Student: One methionine on a target helix touches all three CDR loops of the starting nanobody. The target is an SCP2 sterol-binding domain-containing protein from Achromobacter, possibly just one domain of it.

Its sequence is: MQDDTILGTGLRALAQRWERNGYQLMSRRLEGALGREFRFECAGEPAMSVKLTASTAEISPADPAQPAYATIAMGAADWKQVFSGKWSVMTVVLGGRSNFPKHERRYIMQLSMLMQALLLLEA

The starting nanobody is: QVQLQESGGGLVQPGGSLRLSCAASGSTSNILRVGWYRQDPGKGRELVALIFDDGLAAYAGSVKGRFTISRDNAKNTVYLEMSSLKPEDTAVYYCNAVVQISEEDLDEFWGQGTQVTVSS

A model of the two together, with the target as the first chain:
Amino acid sequence: MQDDTILGTGLRALAQRWERNGYQLMSRRLEGALGREFRFECAGEPAMSVKLTASTAEISPADPAQPAYATIAMGAADWKQVFSGKWSVMTVVLGGRSNFPKHERRYIMQLSMLMQALLLLEA
Amino acid sequence: QVQLQESGGGLVQPGGSLRLSCAASGSTSNILRVGWYRQDPGKGRELVALIFDDGLAAYAGSVKGRFTISRDNAKNTVYLEMSSLKPEDTAVYYCNAVVQISEEDLDEFWGQGTQVTVSS
């Protein structure tokens, strides 16, 4: 079920890029995402959780009882544009959006920069 | 705050070259990443290249080998050198900066765009 979803397909593809080539993208700002658990939400799909380490991207169904470090939520059409590399998470989530706590904004932007860079790298 | 001004766009024949500039002003010391995006009418902006504050650069597959992103820290300017231009590179090109505005906060800023037209 997760493998047939927009989130499952897109996040798994990004995880493969991370595990193969992602450490080439390490800058001091991107290292701030390591060890963090991010929640991904897409309307009509189960939420997913991602935890990055230096060598892995661990993807699992989100546990609603556990707090996320940051949550990135958007609709299916927006996720398709993000996973194709046409749009950034920052632009979709933060531009004109509702309030985020300041600390989540930083983490969402860090994750957005990482995702954009991974989408530019070849699998 | 940070202001970004793009320049260097124009009309060029296929196979030609252009150099886009993104000059940053204001509180520029904490720019973490600059990216170049492009936009066709009626579509969203597409990321084509980015450069981090440590000099790491990455490129979309459609422009890799033809475009080079670089920066001149003394001038607070990021460049996009475009060569072997194709009609499909026609777009408005925007630069974008992600800036650390405090210990706990980041923000992004956009330029106004510069038109690149590659006419066949």
């Amino acid at each position: 079920m997760q493998d047939d979803t927009i989130l499952g397909t897109g996040l798994r593809a990004l995880a493969q890029r991370w595990e193969r080539n992602g450490y080439q993208l390490m800058s001091r700002r991107l290292e701030g995402a390591l060890g963090r658990e991010f929640r991904f939400e897409c309307a009509g799909e189960p939420a997913m959780s991602v935890k990055l380490t230096a060598s892995t991207a661990e993807i699992s169904p989100a546990d609603p009882a556990q707090p996320a470090y940051a949550t990135i939520a958007m609709g299916a059409a927006d996720w398709k544009q993000v996973f194709s590399g046409k749009w950034s998470v920052m632009t979709v989530v933060l531009g004109g959006r509702s309030n985020f706590p300041k600390h989540e904004r930083r983490y969402i932007m860090q994750l957005s920069m990482l995702m954009q860079a991974l989408l530019l790298l070849e699998a | 705050q940070v202001q970004l001004q793009e320049s260097g766009g124009g009309l060029v024949q296929p196979g030609g070259s252009l150099r886009l500039s993104c000059a940053a002003s204001g509180s520029t010391s904490n720019i973490l990443r600059v990216g170049w995006y492009r936009q066709d009418p009626g579509k969203g902006r597409e990321l084509v290249a980015l450069i981090f504050d440590d000099g790491l650069a990455a490129y979309a597959g459609s422009v890799k080998g033809r475009f080079t992103i670089s920066r001149d820290n003394a001038k607070n300017t990021v460049y996009l050198e475009m060569s072997s231009l194709k009609p499909e590179d026609t777009a408005v090109y925007y630069c974008n900066a992600v800036v650390q505005i405090s210990e706990e906060d980041l923000d992004e800023f956009w330029g106004q765009g510069t038109q690149v037209t590659v006419s066949s």

Where does that methionine sit?

Tutor: It is Met113, on the same helical face as Met109, Gln116, Ala117 and Leu120. Numbering is sequential along each chain, with no antibody scheme. All structures and binding effects here are computed, not measured, and may be mistaken.

Student: What does Asp54→Asn do in the binder's CDR2?

Tutor: It ranks lower than the starting design. The aspartate only grazes the target's Ser27, and the asparagine version has no reliably modelled pose. Losing a negative charge near the target's Arg28 and Arg29 may matter, but the contacts cannot establish that.

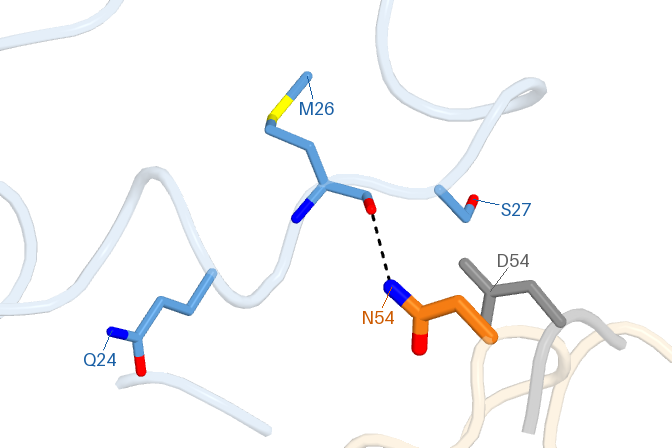
Asp54→Asn near target Gln24, Met26 and Ser27, with the old side chain gray, the new one orange and target residues blue. Dashes in these pictures mark polar contacts in a single prediction; the discussion ignores those that don't recur across predictions.

Student: And Leu106→Met, in CDR3?

Tutor: That candidate comes out far ahead in the prediction and becomes the incumbent, the design that further replacements build on. Leucine packs against the target's Arg106 and Met109. Methionine keeps both, reaches Met113 and adds a backbone hydrogen bond to the target's Arg105. Its longer, unbranched chain probably follows this surface more easily.

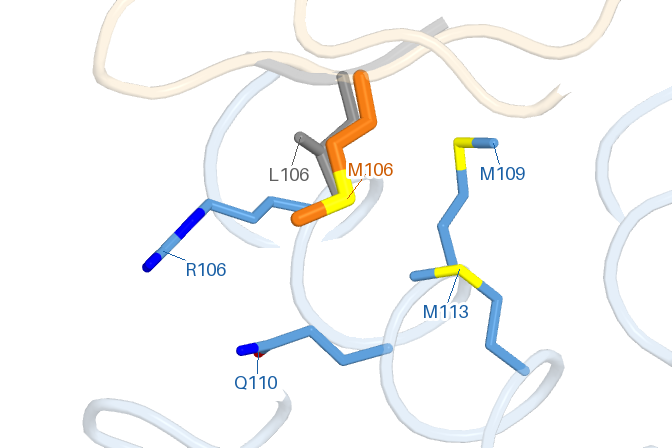
Leu106→Met with target Arg106, Met109, Gln110 and Met113.

Student: What about Glu108→Asp in the same loop?

Tutor: The ranking is essentially unchanged, so the incumbent stays. Glutamate lies against the target's Met90 and hydrogen-bonds to Thr91. The shorter aspartate loses that bond but touches both Met90 and Met109. The binder's Tyr37 picks up contacts with target Ser88 and Thr91, which may compensate.

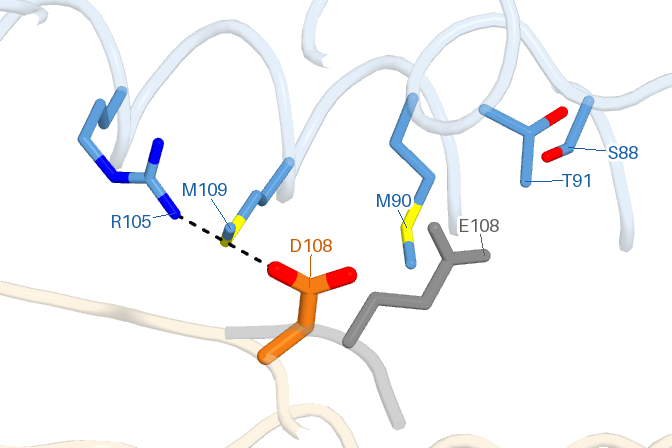
Glu108→Asp with target Ser88, Met90, Thr91, Arg105 and Met109.

Student: How does Phe52→Tyr + Asp105→His fare?

Tutor: The pair is a poorer predicted binder. In CDR2, Phe52 rests on the target's Arg29, Met113 and Ala117, whereas tyrosine rests on Met26 and Arg29 and hydrogen-bonds to the Met113 backbone. In CDR3, histidine trades a salt bridge with target Arg105 for packing on Lys102. The binder's Leu56 also leaves target Leu25. Either replacement could be responsible.

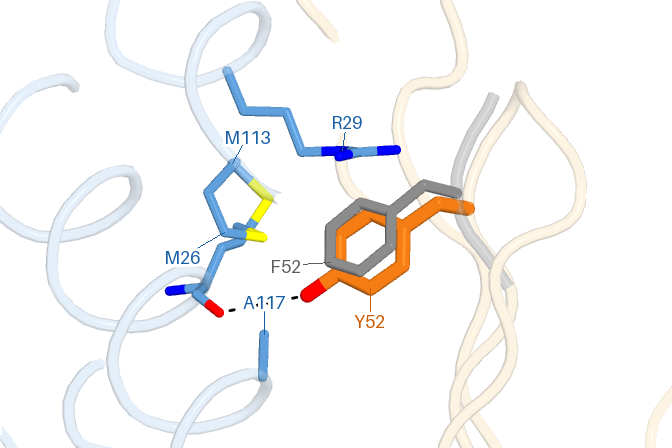
Phe52→Tyr with target Met26, Arg29, Met113 and Ala117.

Student: What happens with Val98→Leu in CDR3?

Tutor: The modelled interaction gets much weaker. Valine touches three target methionines, Met90, Met109 and Met113. Leucine loses Met109, and the binder's Met106 loses Met113 too. Both side chains are hydrophobic, so I suspect leucine's shape fits this cluster badly and disturbs its neighbor.

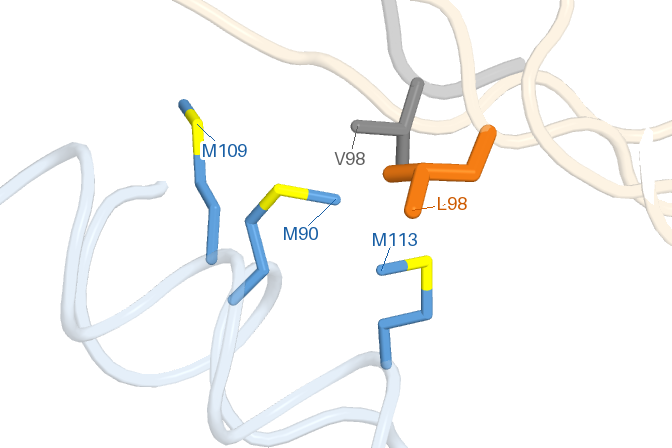
Val98→Leu with target Met90, Met109 and Met113.

Student: And Leu56→Ser in CDR2?

Tutor: The predicted effect is negative. Leucine packs against the target's Leu25, which the small, polar serine hardly reaches. The binder's Phe52 takes up Leu25 but gives up Met113, suggesting that one ring cannot make up for the missing hydrophobic side chain.

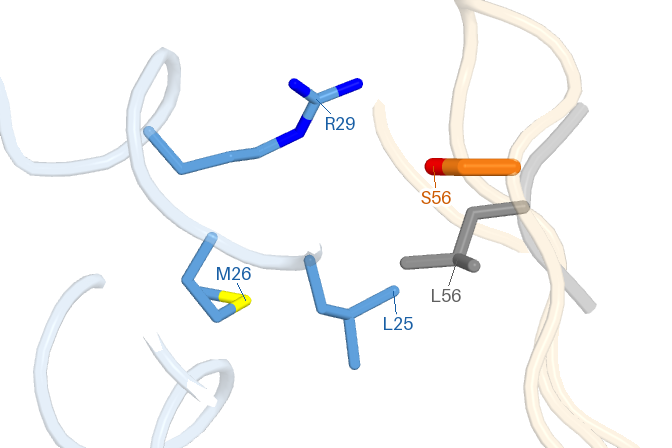
Leu56→Ser with target Leu25, Met26 and Arg29.

Student: What does Asp105→Gly do by itself?

Tutor: It comes out behind in the prediction. The salt bridge to the target's Arg105 disappears, and glycine merely brushes Lys102 and Arg106. Next door, the binder's Met106 loses its backbone hydrogen bond to Arg105. Glycine's flexibility may loosen the loop, so charge need not be the explanation.

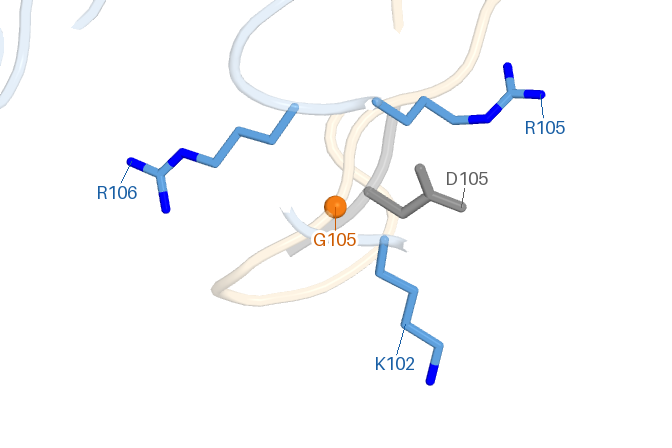
Asp105→Gly with target Lys102, Arg105 and Arg106.

Student: How about Arg33→Met in CDR1?

Tutor: This one ranks higher and is the new incumbent, with Met106 retained. Arginine packs on the target's Met113 and hydrogen-bonds to Gln116, while methionine keeps only the packing. Elsewhere, the binder's Leu32 reaches Met113, and its framework Arg45 and Leu47 hydrogen-bond to the backbone of target Lys86 and Gly85, respectively. An uncharged side chain plausibly settles better beside the methionine cluster.

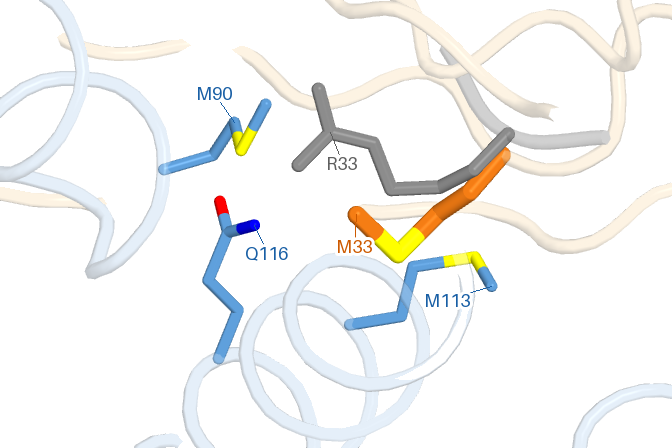
Arg33→Met with target Met90, Met113 and Gln116.

Student: What comes of Glu104→Asp in CDR3?

Tutor: It comes out level with the incumbent and is not kept. Glutamate only skims the target's Arg106, and aspartate skims Lys102 and Arg106, so the same charge stays at the edge of the interface. A salt bridge between binder Asp53 and target Arg28 drops out with no evident cost.

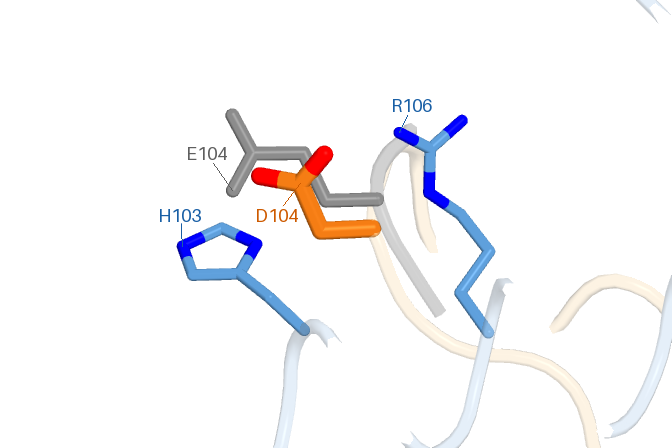
Glu104→Asp with target His103 and Arg106.

Student: And Leu32→Ile in CDR1?

Tutor: Predicted binding hardly moves, and leucine stays. Both isomers pack against the target's Met113, so this contact seems to tolerate either branching pattern. The bridge from binder Asp53 to target Arg28 is again absent.

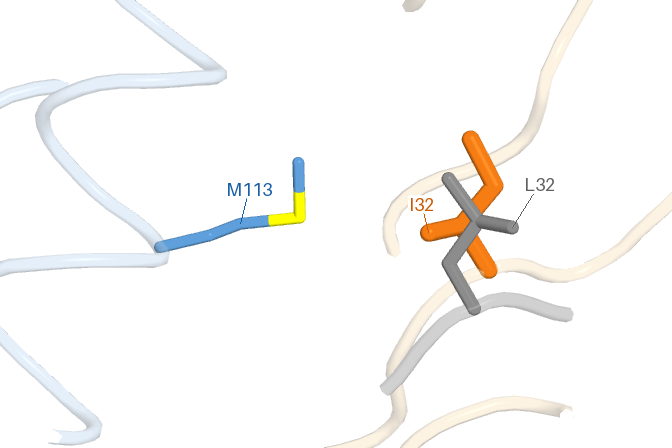
Leu32→Ile with target Met113.

Student: What if that CDR2 aspartate itself changes, with Asp53→Ser?

Tutor: The modelled interaction gets weaker. Serine forms no lasting target contact in place of the bridge to Arg28, although the binder's Leu56 now touches target Arg29. It is tempting to blame the lost bridge, but two candidates have already shed it without falling behind.

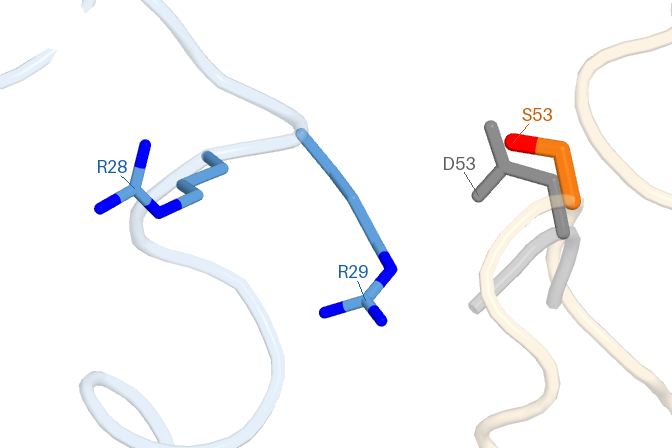
Asp53→Ser with target Arg28 and Arg29.

Student: Where does Phe52→Leu + Met106→Ile land?

Tutor: It ranks lower. Leucine at 52 keeps the target's Arg29 but loses Met113 and Ala117. Isoleucine at 106 keeps the backbone bond to target Arg105 and the packing on Arg106 and Met109, yet it also loses Met113. Both shorter side chains withdraw from the same methionine, a plausible cause, though their effects cannot be separated.

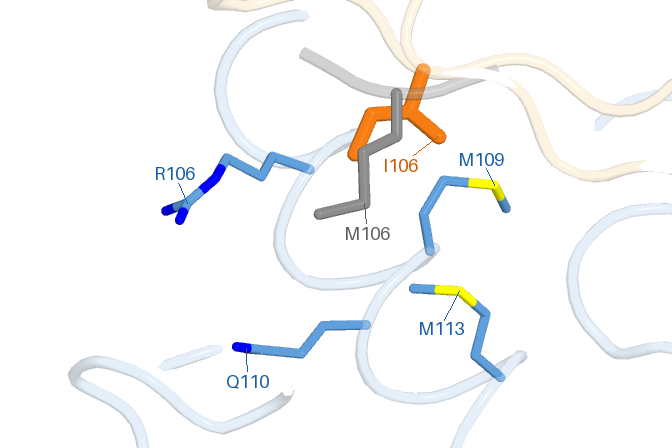
Met106→Ile with target Arg106, Met109, Gln110 and Met113.

Student: What about Asp53→Leu?

Tutor: The predicted effect is neutral, so aspartate remains. Like serine, leucine gives up the bridge to target Arg28 and finds no stable partner, while binder Leu56 gains Arg29. The binder's Leu32 also slips off Met113. The bridge thus looks dispensable, and the contacts do not explain why leucine is tolerated when serine is not.

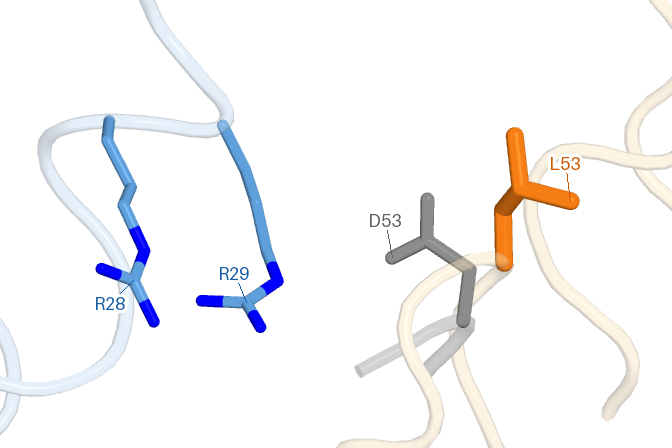
Asp53→Leu with target Arg28 and Arg29.

Student: And Asp105→Ile + Asp107→Asn in CDR3?

Tutor: The candidate ranks about the same and is not carried forward. Both aspartates form salt bridges with the target's Arg105. Afterwards, isoleucine has no persistent contact, while asparagine holds Arg105 through a hydrogen bond. The bridge from binder Asp53 goes too. Since position 105 can lose its charge here, the glycine result may owe more to backbone flexibility, though the second replacement clouds the comparison.

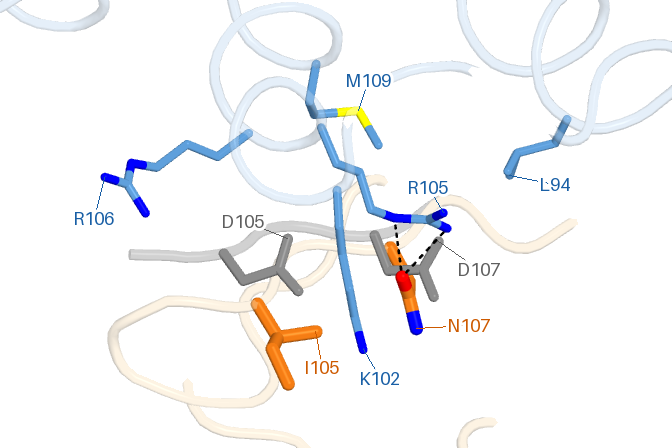
Asp105→Ile + Asp107→Asn with target Leu94, Lys102, Arg105, Arg106 and Met109.

Student: How does Ala58→Arg + Val98→Phe compare?

Tutor: It is a better predicted binder and takes over as incumbent, keeping Met33 and Met106. In CDR2, alanine touches the target's Leu120 and Leu121, and arginine only Leu120. Valine at 98 now touches target Met109 and Met113, while phenylalanine spans those plus Met90, Ser112 and Gln116. There are losses as well: binder Phe52 leaves Met113, and binder Asp105 and Met106 lose their bonds to Arg105. A flat ring may fit where leucine does not, so bulk alone is unlikely to explain leucine's result. Still, neither replacement is tested alone, and the credit belongs to the pair.

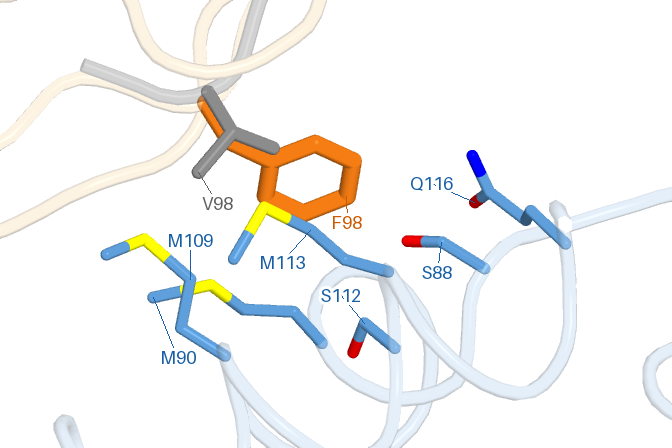
Val98→Phe with target Ser88, Met90, Met109, Ser112, Met113 and Gln116.

Student: What does Leu50→Phe do in CDR2?

Tutor: The modelled interaction is about as strong as before, and the incumbent stands. Leucine packs on the target's Gln116, Ala117 and Leu120. Phenylalanine exchanges Gln116 for Leu25, and the binder's Met106 regains its backbone bond to target Arg105. This looks like an even trade on a surface that accepts either hydrophobic side chain.

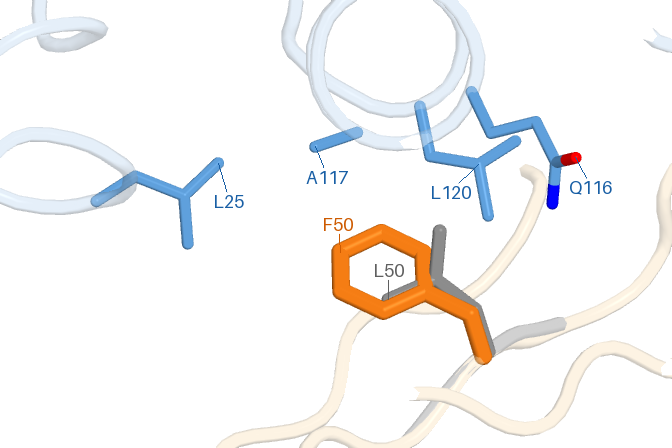
Leu50→Phe with target Leu25, Gln116, Ala117 and Leu120.

Student: And Asp54→Glu?

Tutor: It comes out neither ahead nor behind in the prediction, so it is not adopted. In this incumbent, Asp54 forms salt bridges with the target's Arg28 and Arg29. The longer glutamate instead hydrogen-bonds to Ser27 and the Arg28 backbone, and nearby binder side chains rearrange. Together with the asparagine result on the starting design, this suggests that negative charge matters more than those particular bridges.

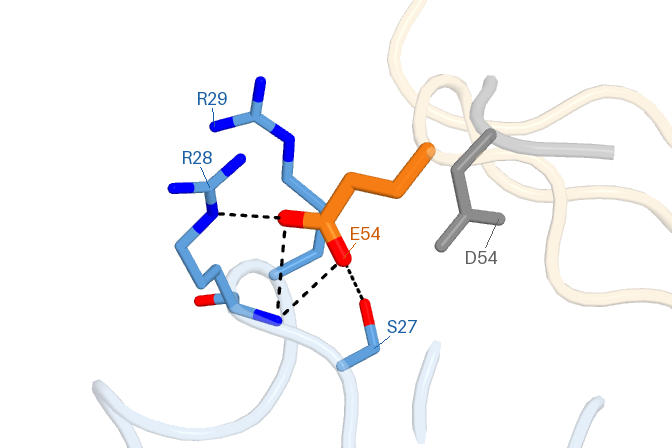
Asp54→Glu with target Ser27, Arg28 and Arg29.

Student: What about Leu32→Asn?

Tutor: That candidate ranks lower. Leucine packs on the target's Met113, which asparagine scarcely contacts. The binder's Met106 shifts from target Arg106 to Met113, and its Asn96 gains a hydrogen bond to Gln116, apparently without making up the loss. Since isoleucine is tolerated, position 32 seems to need a hydrophobic side chain.

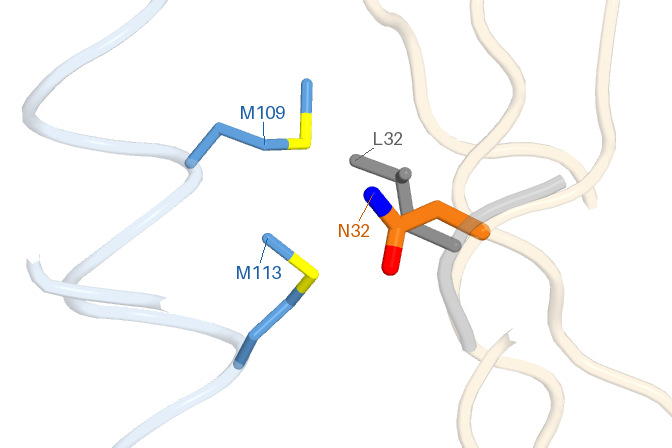
Leu32→Asn with target Met109 and Met113.

Student: Which design is best overall?

Tutor: The incumbent carrying Arg33→Met + Ala58→Arg + Val98→Phe + Leu106→Met. It ranks far higher than the start, and its interface is modelled with confidence.

Its sequence is: QVQLQESGGGLVQPGGSLRLSCAASGSTSNILMVGWYRQDPGKGRELVALIFDDGLARYAGSVKGRFTISRDNAKNTVYLEMSSLKPEDTAVYYCNAFVQISEEDMDEFWGQGTQVTVSS

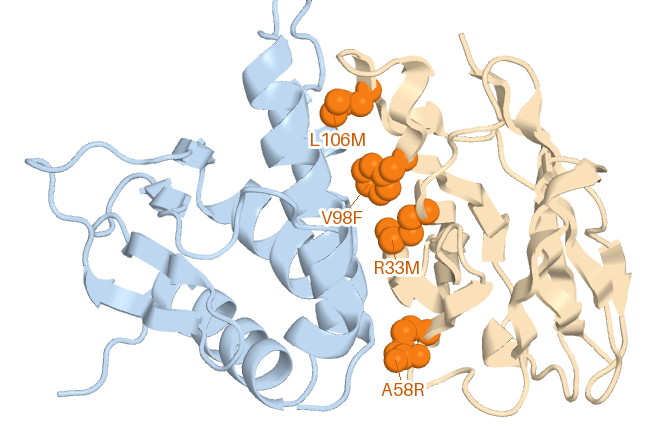
The whole final complex, with the target pale blue, the binder pale orange and side chains that differ from the start as orange spheres.

Student: So what does this target want from a binder?

Tutor: The predictions favor well-fitted hydrophobic side chains over the target's Met90, Met109 and Met113. That means leucine or isoleucine at binder position 32, methionine at 33 and 106, and phenylalanine at 98, at least alongside Arg58. They also favor the binder's Leu56 and Phe52 against target Leu25, and leucine or phenylalanine at 50 against Ala117 and Leu120.

Around that core, they favor an acidic residue at binder position 54, near target Arg28 and Arg29, while the salt bridges from 53 and 105 appear expendable. The binder's Tyr37, Arg45, Glu108 and Trp110 contact the target from Lys86 to Thr91, though only 108 is varied.

The predictions argue against leucine at binder position 98, glycine at 105, asparagine at 32 or 54, and serine at 53 or 56. Replacing Phe52 also looks unfavorable, but that evidence comes only from paired replacements.